# A minibinder against a Thermoprotei MJ1316 domain protein

The starting design was a 65-residue, three-helix minibinder that sat against its target mainly through helices 1 and 3. The target was the MJ1316 RNA cyclic group end recognition domain-containing protein from Thermoprotei, possibly just one domain of it. All structures and binding effects here were computed, and only experiments could confirm them.

Target sequence: MIVVTIRDILNKLKWTNQLDNYVLIYISRGSPNNEEVLELSRITVISRDGFMFVSKDGRETYIPYHRVVEIRRKDNGTVIFRRNVPH

Starting design: SENEGEFDLEFFLKALQNGDYRAAYSLAKRRYDYLKRNGTENDKEEIEFLEKYIKQLEAEIEAQQ

The two are predicted to dock like this:
């Protein structure tokens, strides 16, 4: 089975100027449902094992790819990546 | 979209998920061929992405006979 990596998905969206069209959900302890929603336009660095983003208050945060639960399109909800995660 | 060489990532990923490797290959190959004909240095990383998955798709399609 051929699987596209999260890194490759993020890079493809970046190269084609589509990051603004998507959101990403990642695991975040202490958040509602232990999840946070990230607009992909906030991503600043895409690295081998994770990515950096800037929150609205200007703080930088690093998220390893294994924390990513879902990537979906904002306007129609189409899911392009989903990970099965225990409750 | 009517643009030659346009690459629909959502369709590509869905085709892979469904095991429709011929559809995924056709889309990736069309984009790859377009970029090889018309691309610049700015397209190098996208070309490498496409080469990576085209190689895997060719192997899977060959195995299916």
């Amino acid at each position: 089975m051929i699987v596209v990596t999260i890194r490759d998905i993020l890079n493809k969206l970046k190269w084609t100027n589509q990051l603004d069209n998507y959101v990403l959900i990642y695991i975040s302890r202490g958040s509602p449902n232990n999840e946070e929603v990230l607009e992909l336009s906030r991503i600043t660095v895409i690295s081998r094992d994770g990515f950096m983003f800037v929150s609205k208050d200007g703080r930088e945060t690093y998220i390893p790819y294994h924390r990513v639960v879902e990537i979906r399109r904002k306007d129609n909800g189409t899911v392009i990546f989903r990970r099965n995660v225990p409750h | 979209s009517e643009n030659e060489g346009e690459f629909d990532l959502e369709f590509f990923l869905k085709a892979l998920q469904n095991g429709d490797y011929r559809a995924a290959y056709s889309l990736a190959k069309r984009r790859y061929d377009y970029l090889k004909r018309n691309g610049t240095e700015n397209d190098k990383e996208e070309i490498e992405f496409l080469e990576k998955y085209i190689k895997q798709l060719e192997a899977e399609i060959e195995a299916q006979q």

Binder helix 1 covered a hydrophobic patch that included target Val4, Ile9 and Ile80. Helix 3 ran along the target helix carrying Asp8, Lys12 and Trp15. Side chains from all three binder helices gathered around Ile2 in the target's N-terminal loop.

## The hydrophobic patch and its neighbours

Round 1 tested L13F+E46D, and predicted binding was sharply reduced. Binder Leu13 had nestled against target Val4, Ile9 and Ile80, while binder Glu46 had formed a salt bridge with target Lys12 and leaned on Trp15. The variant could not be placed reliably. A phenyl ring may have crowded the patch, or the shorter aspartate may have fallen short of the lysine.

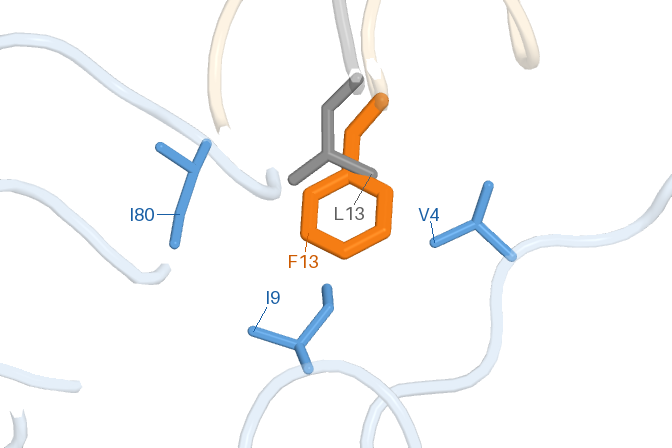
L13F beside target Val4, Ile9 and Ile80, with the old side chain gray, the new one orange and target residues blue. Only one of the repeated predictions is pictured each time, with dashes for its possible hydrogen bonds; a bond that most other predictions lack is treated as absent in the text.

In round 2, L13E+K52D greatly reduced predicted binding and gave no dependable pose. It put a carboxylate where binder Leu13 had faced the hydrophobic patch, and reversed the charge of binder Lys52, the salt-bridge partner of target Asp8. Either charge burial or repulsion could account for the loss.

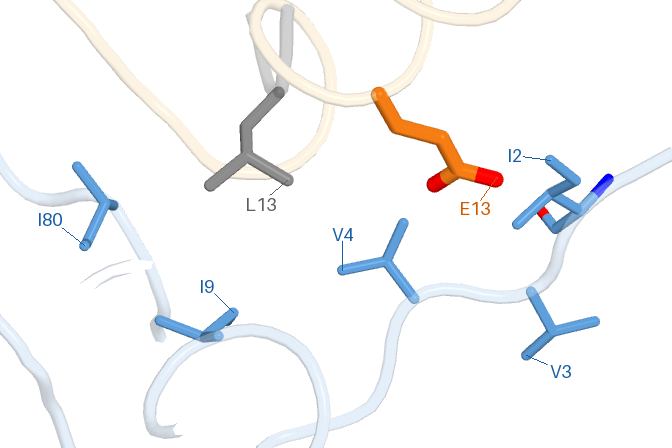
L13E with target Ile2, Val3, Val4, Ile9 and Ile80.

Round 3 brought L16F+K52P, with predicted binding again much reduced. Binder Leu16 had rested on target Ile2, and the variant's contacts were uncertain. Proline could not keep the salt bridge to target Asp8 and probably disturbed helix 3, though the bulkier phenylalanine may also have contributed.

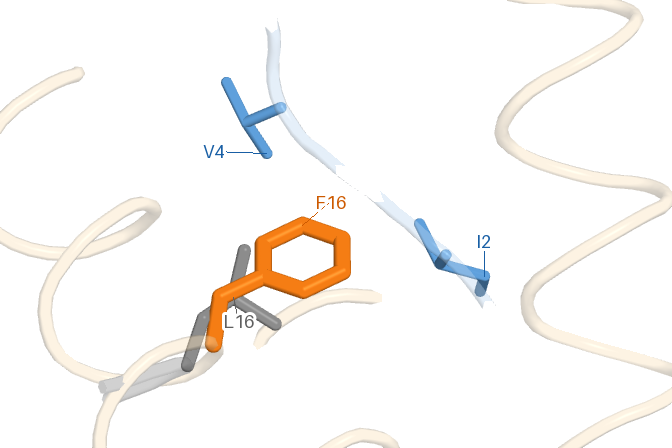
L16F near target Ile2 and Val4.

## Around target Lys12

With F7V+F12M+F49R in round 4, predicted binding was heavily reduced. Binder Phe7 had lain against target Lys12, binder Phe12 had grazed target Val4, and binder Phe49 had spanned target Asp8, Lys12 and Trp15. No convincing complex emerged. Exchanging an aromatic ring for a positive charge beside the target lysine was one plausible cause.

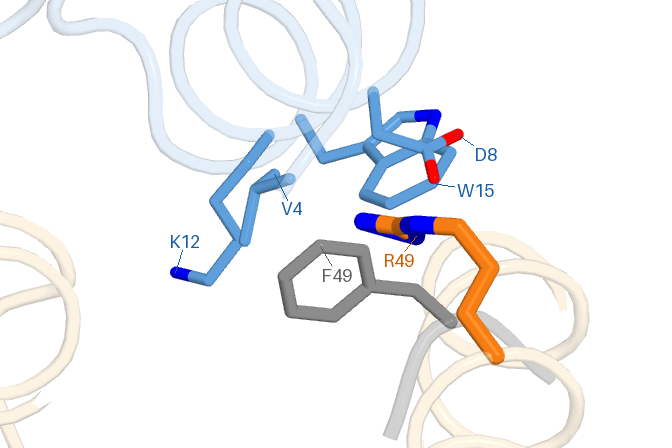
F49R laid onto the earlier design's pose, with target Val4, Asp8, Lys12 and Trp15.

Round 5, F7Y+L13A, left predicted binding far below that of the starting design, still the running best. The binder's placement was unresolved. Tyrosine kept a ring at the position facing target Lys12, so the likelier problem was alanine being too small to cover the hydrophobic patch, although the two were not tested separately.

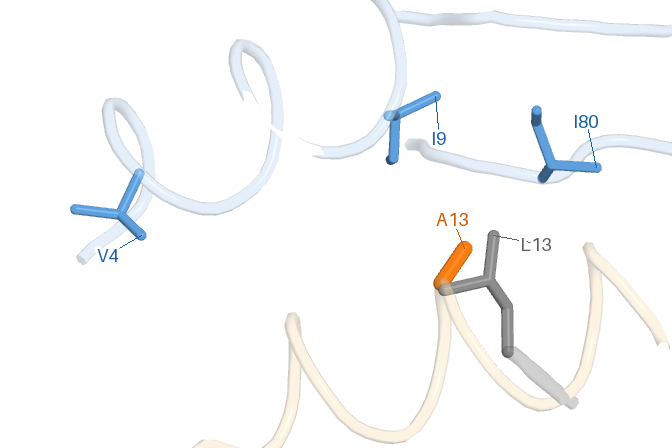
L13A facing target Val4, Ile9 and Ile80.

Round 6 tested F7M+F11E, and predicted binding improved. Binder Met7 only brushed target Lys12, and binder position 11 had no lasting target contact before or after. Elsewhere, binder Glu6 gained a salt bridge to target Lys12 and contact with Thr16, while binder Arg31 came near the same lysine, a potentially repulsive pairing. Removing the ring at position 7 may have let the loop settle differently, and glutamate may have suited position 11 better. Both mutations were carried into the running best.

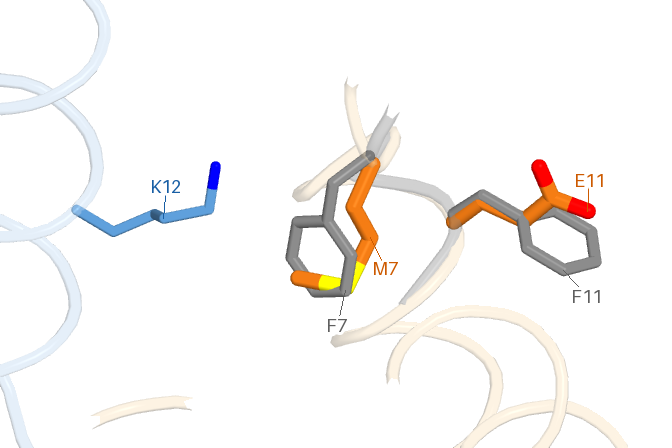
F7M and F11E, shown with target Lys12.

## Target Arg73, Trp15 and the N-terminal loop

In round 7, E10D+L16N strongly reduced predicted binding. Binder Glu10 had hydrogen-bonded to target Tyr22, paired with Arg73 and touched Ile80. With no trustworthy pose, the cause could only be inferred: aspartate may have been too short for that network, and asparagine placed a polar amide where leucine had met target Ile2.

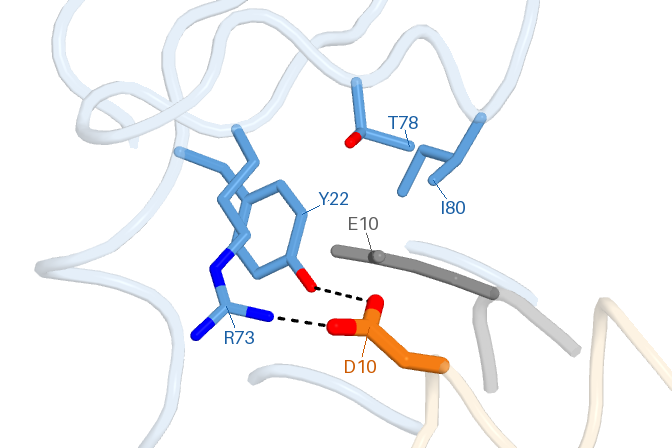
E10D among target Tyr22, Arg73, Thr78 and Ile80.

Round 8 introduced F49I+L57V, and predicted binding fell steeply. Binder Ile49 still met target Asp8 and Trp15 but lacked the phenylalanine's contact with Lys12. Binder Val57 touched target Ile2 as leucine had, yet binder Tyr21 lost its hydrogen bond to that residue's backbone. The smaller, β-branched side chains, which also suit helices less well, may have loosened the fit.

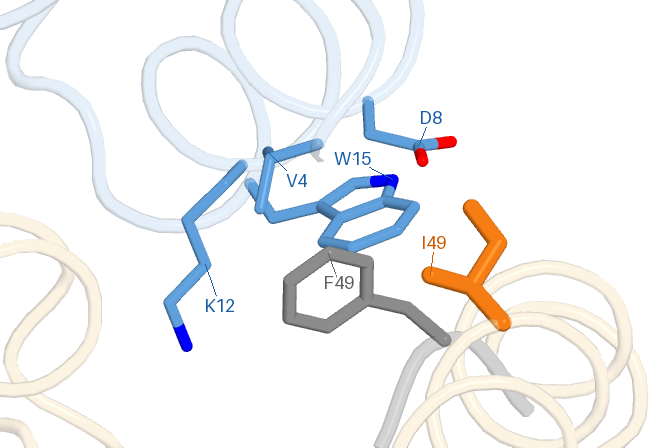
F49I beside target Val4, Asp8, Lys12 and Trp15.

Under E10D+L57Y in round 9, predicted binding was greatly reduced, and no clear binding mode appeared. The acid facing target Tyr22 and Arg73 was again shortened, while a larger, hydroxyl-bearing side chain replaced the leucine against target Ile2. The repeated loss cast suspicion on binder Asp10 without isolating it.

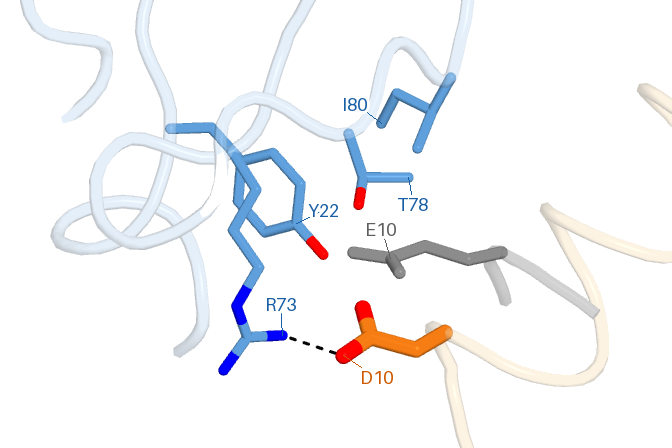
E10D with target Tyr22, Arg73, Thr78 and Ile80.

Round 10 combined E6T+L57D and sharply reduced predicted binding. The model gave no reliable arrangement. Threonine could not reproduce the salt bridge from binder Glu6 to target Lys12, and aspartate was probably costly to strip of water against target Ile2.

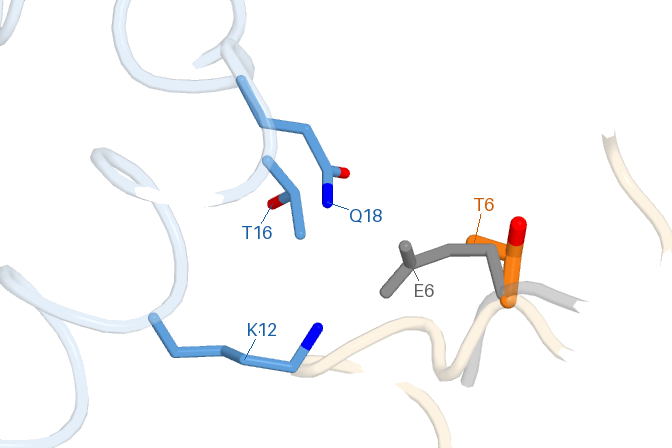
E6T laid onto the earlier design's pose, with target Lys12, Thr16 and Gln18.

Y21G+Y53M+L57I followed in round 11, with a large reduction in predicted binding. All three binder positions had touched target Ile2, and binder Tyr53 had also covered target Val4 and hydrogen-bonded to Asp8. The new pose was doubtful, but losing both tyrosines likely dismantled much of the pocket around the target's loop.

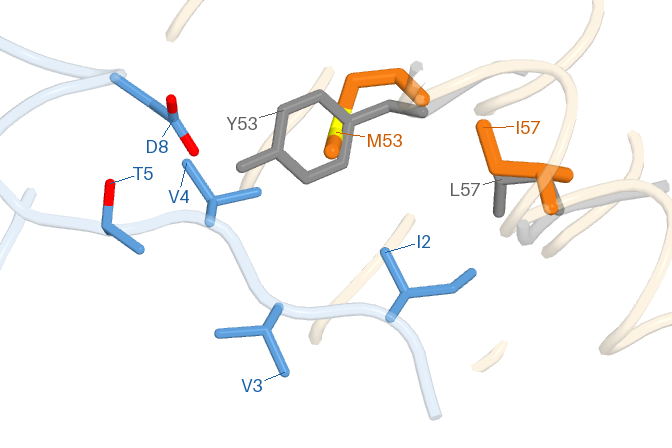
Y53M and L57I near target Ile2, Val3, Val4, Thr5 and Asp8.

In round 12, E45D+F49Q severely reduced predicted binding. Binder Glu45 had hydrogen-bonded to target Trp15, and both it and binder Phe49 had lain against that residue. The variant found no credible fit. A shorter acid may have missed the hydrogen bond, and glutamine offered much less nonpolar surface than phenylalanine.

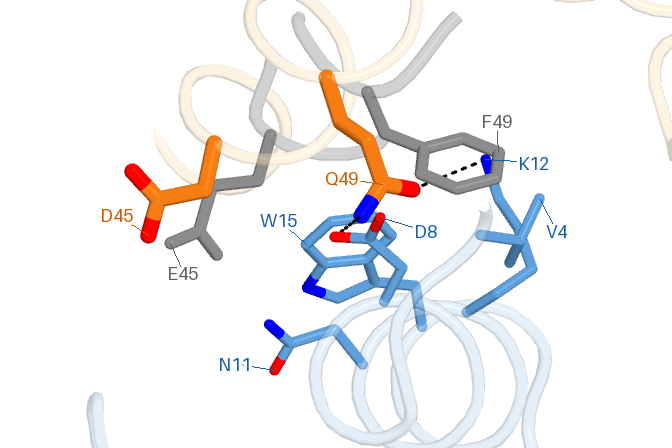
F49Q and E45D with target Val4, Asp8, Asn11, Lys12 and Trp15.

## The pocket around target Ile2 and Val4

Round 13 brought F12W+L16I+L57F, which improved predicted binding. Binder Trp12 settled against target Val4, which phenylalanine had only skimmed. Binder Ile16 kept the contact with target Ile2 and added Val4, while binder Phe57 stayed on target Ile2. Fuller hydrophobic cover of the loop probably explained the gain, though no single mutation could be credited. All three joined the running best.

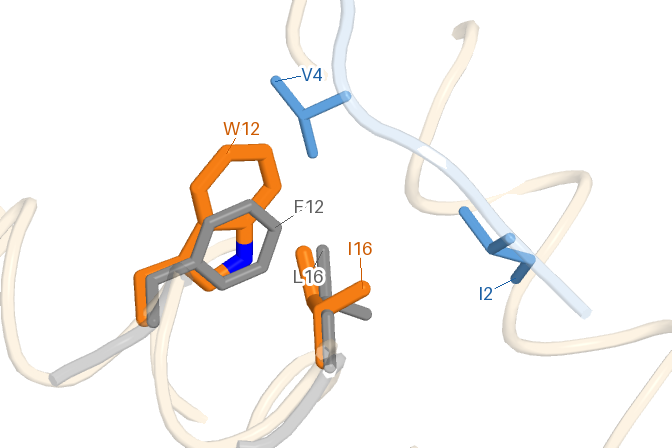
L16I and F12W beside target Ile2 and Val4.

Round 14 tested E6K+F57R, and predicted binding was greatly reduced. The complex was too uncertain to read. Lysine presumably turned the attraction between binder Glu6 and target Lys12 into repulsion, while arginine brought a charge to the nonpolar site around target Ile2.

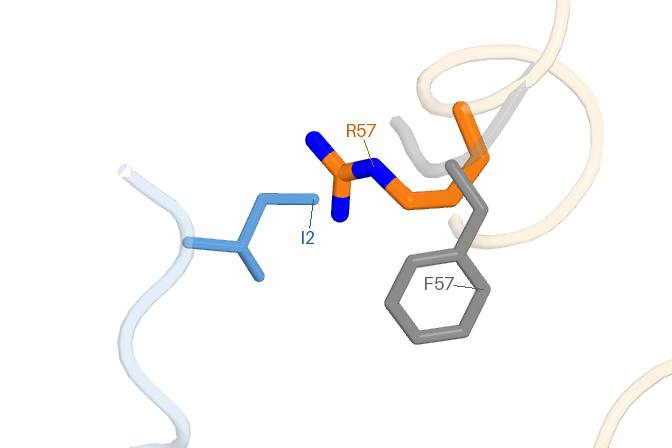
F57R laid onto the earlier design's pose, with target Ile2.

## Along the target helix

With S1D+L9I+I16M in round 15, predicted binding dropped far below the running best. Binder position 1 still made no consistent contact. Binder Ile9 kept the leucine's contacts with target Lys12 and Leu13 and added target Ile9. Binder Met16 remained on target Ile2 and Val4, and binder Met7 now rested on target Lys12. These contacts did not explain the loss.

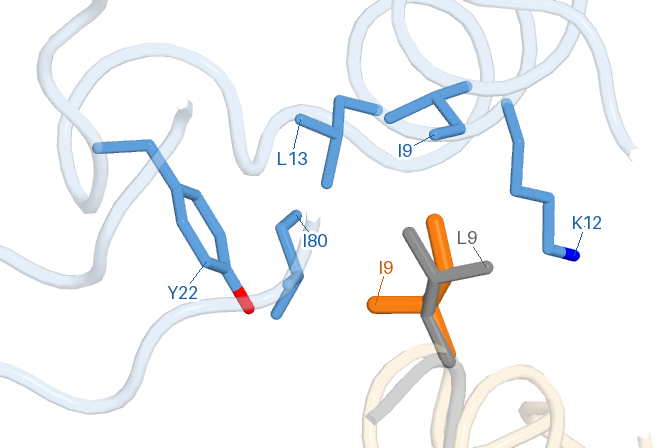
L9I among target Ile9, Lys12, Leu13, Tyr22 and Ile80.

In round 16, L9P+F49I+Y53W reduced predicted binding. Binder Pro9 left target Lys12, keeping target Leu13 and picking up Thr16 and Gln18. Binder Ile49 reached only target Trp15, and binder Trp53 touched target Ile2 and Asp8 but lost the Val4 contact and the hydrogen bond to Asp8. Binder Glu6 let go of target Lys12 and Thr16, and binder Trp12 shifted from target Val4 to Lys12. New packing by binder Met7 on target Lys12 and binder Glu10 on target Tyr22 apparently did not compensate.

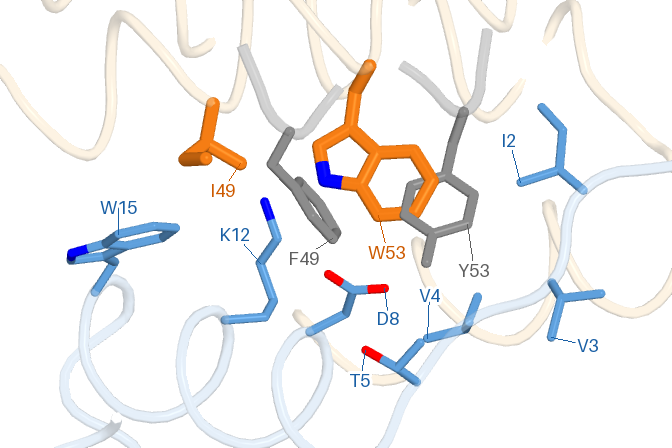
Y53W and F49I with target Ile2, Val3, Val4, Thr5, Asp8, Lys12 and Trp15.

## The whole interface

The best design came from round 13 and carried F7M+F11E+F12W+L16I+L57F. Its predicted binding was greatly improved over the start, and its interface was modelled with confidence.

Final design: SENEGEMDLEEWLKAIQNGDYRAAYSLAKRRYDYLKRNGTENDKEEIEFLEKYIKQFEAEIEAQQ

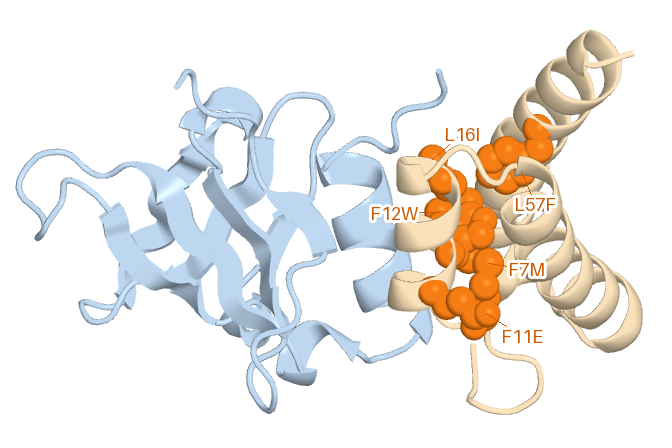
The final complex, with the target pale blue, the binder pale orange and side chains that differ from the start as orange spheres.

The predictions favored a hydrophobic pocket around target Ile2 and Val4, built from binder Trp12, Ile16, Tyr21, Tyr53 and Phe57, with the tyrosines hydrogen-bonding to the target's Ile2 backbone and Asp8. They also favored a medium-sized aliphatic residue, binder Leu13, on the hydrophobic patch, binder Leu9 against target Lys12 and Leu13, and the aromatic binder Phe49 across target Asp8, Lys12 and Trp15.

Around that core, the favored design matched the target's charges: binder Glu6 and Glu46 with target Lys12, binder Glu10 with target Arg73, and binder Lys52 with target Asp8. The predictions disfavored variants that shortened these glutamates, reversed paired charges, put polar side chains in the core, shrank the interface aromatics on helices 2 and 3, or introduced proline into a helix. Because mutations always came in groups, each preference at a single position remains an inference.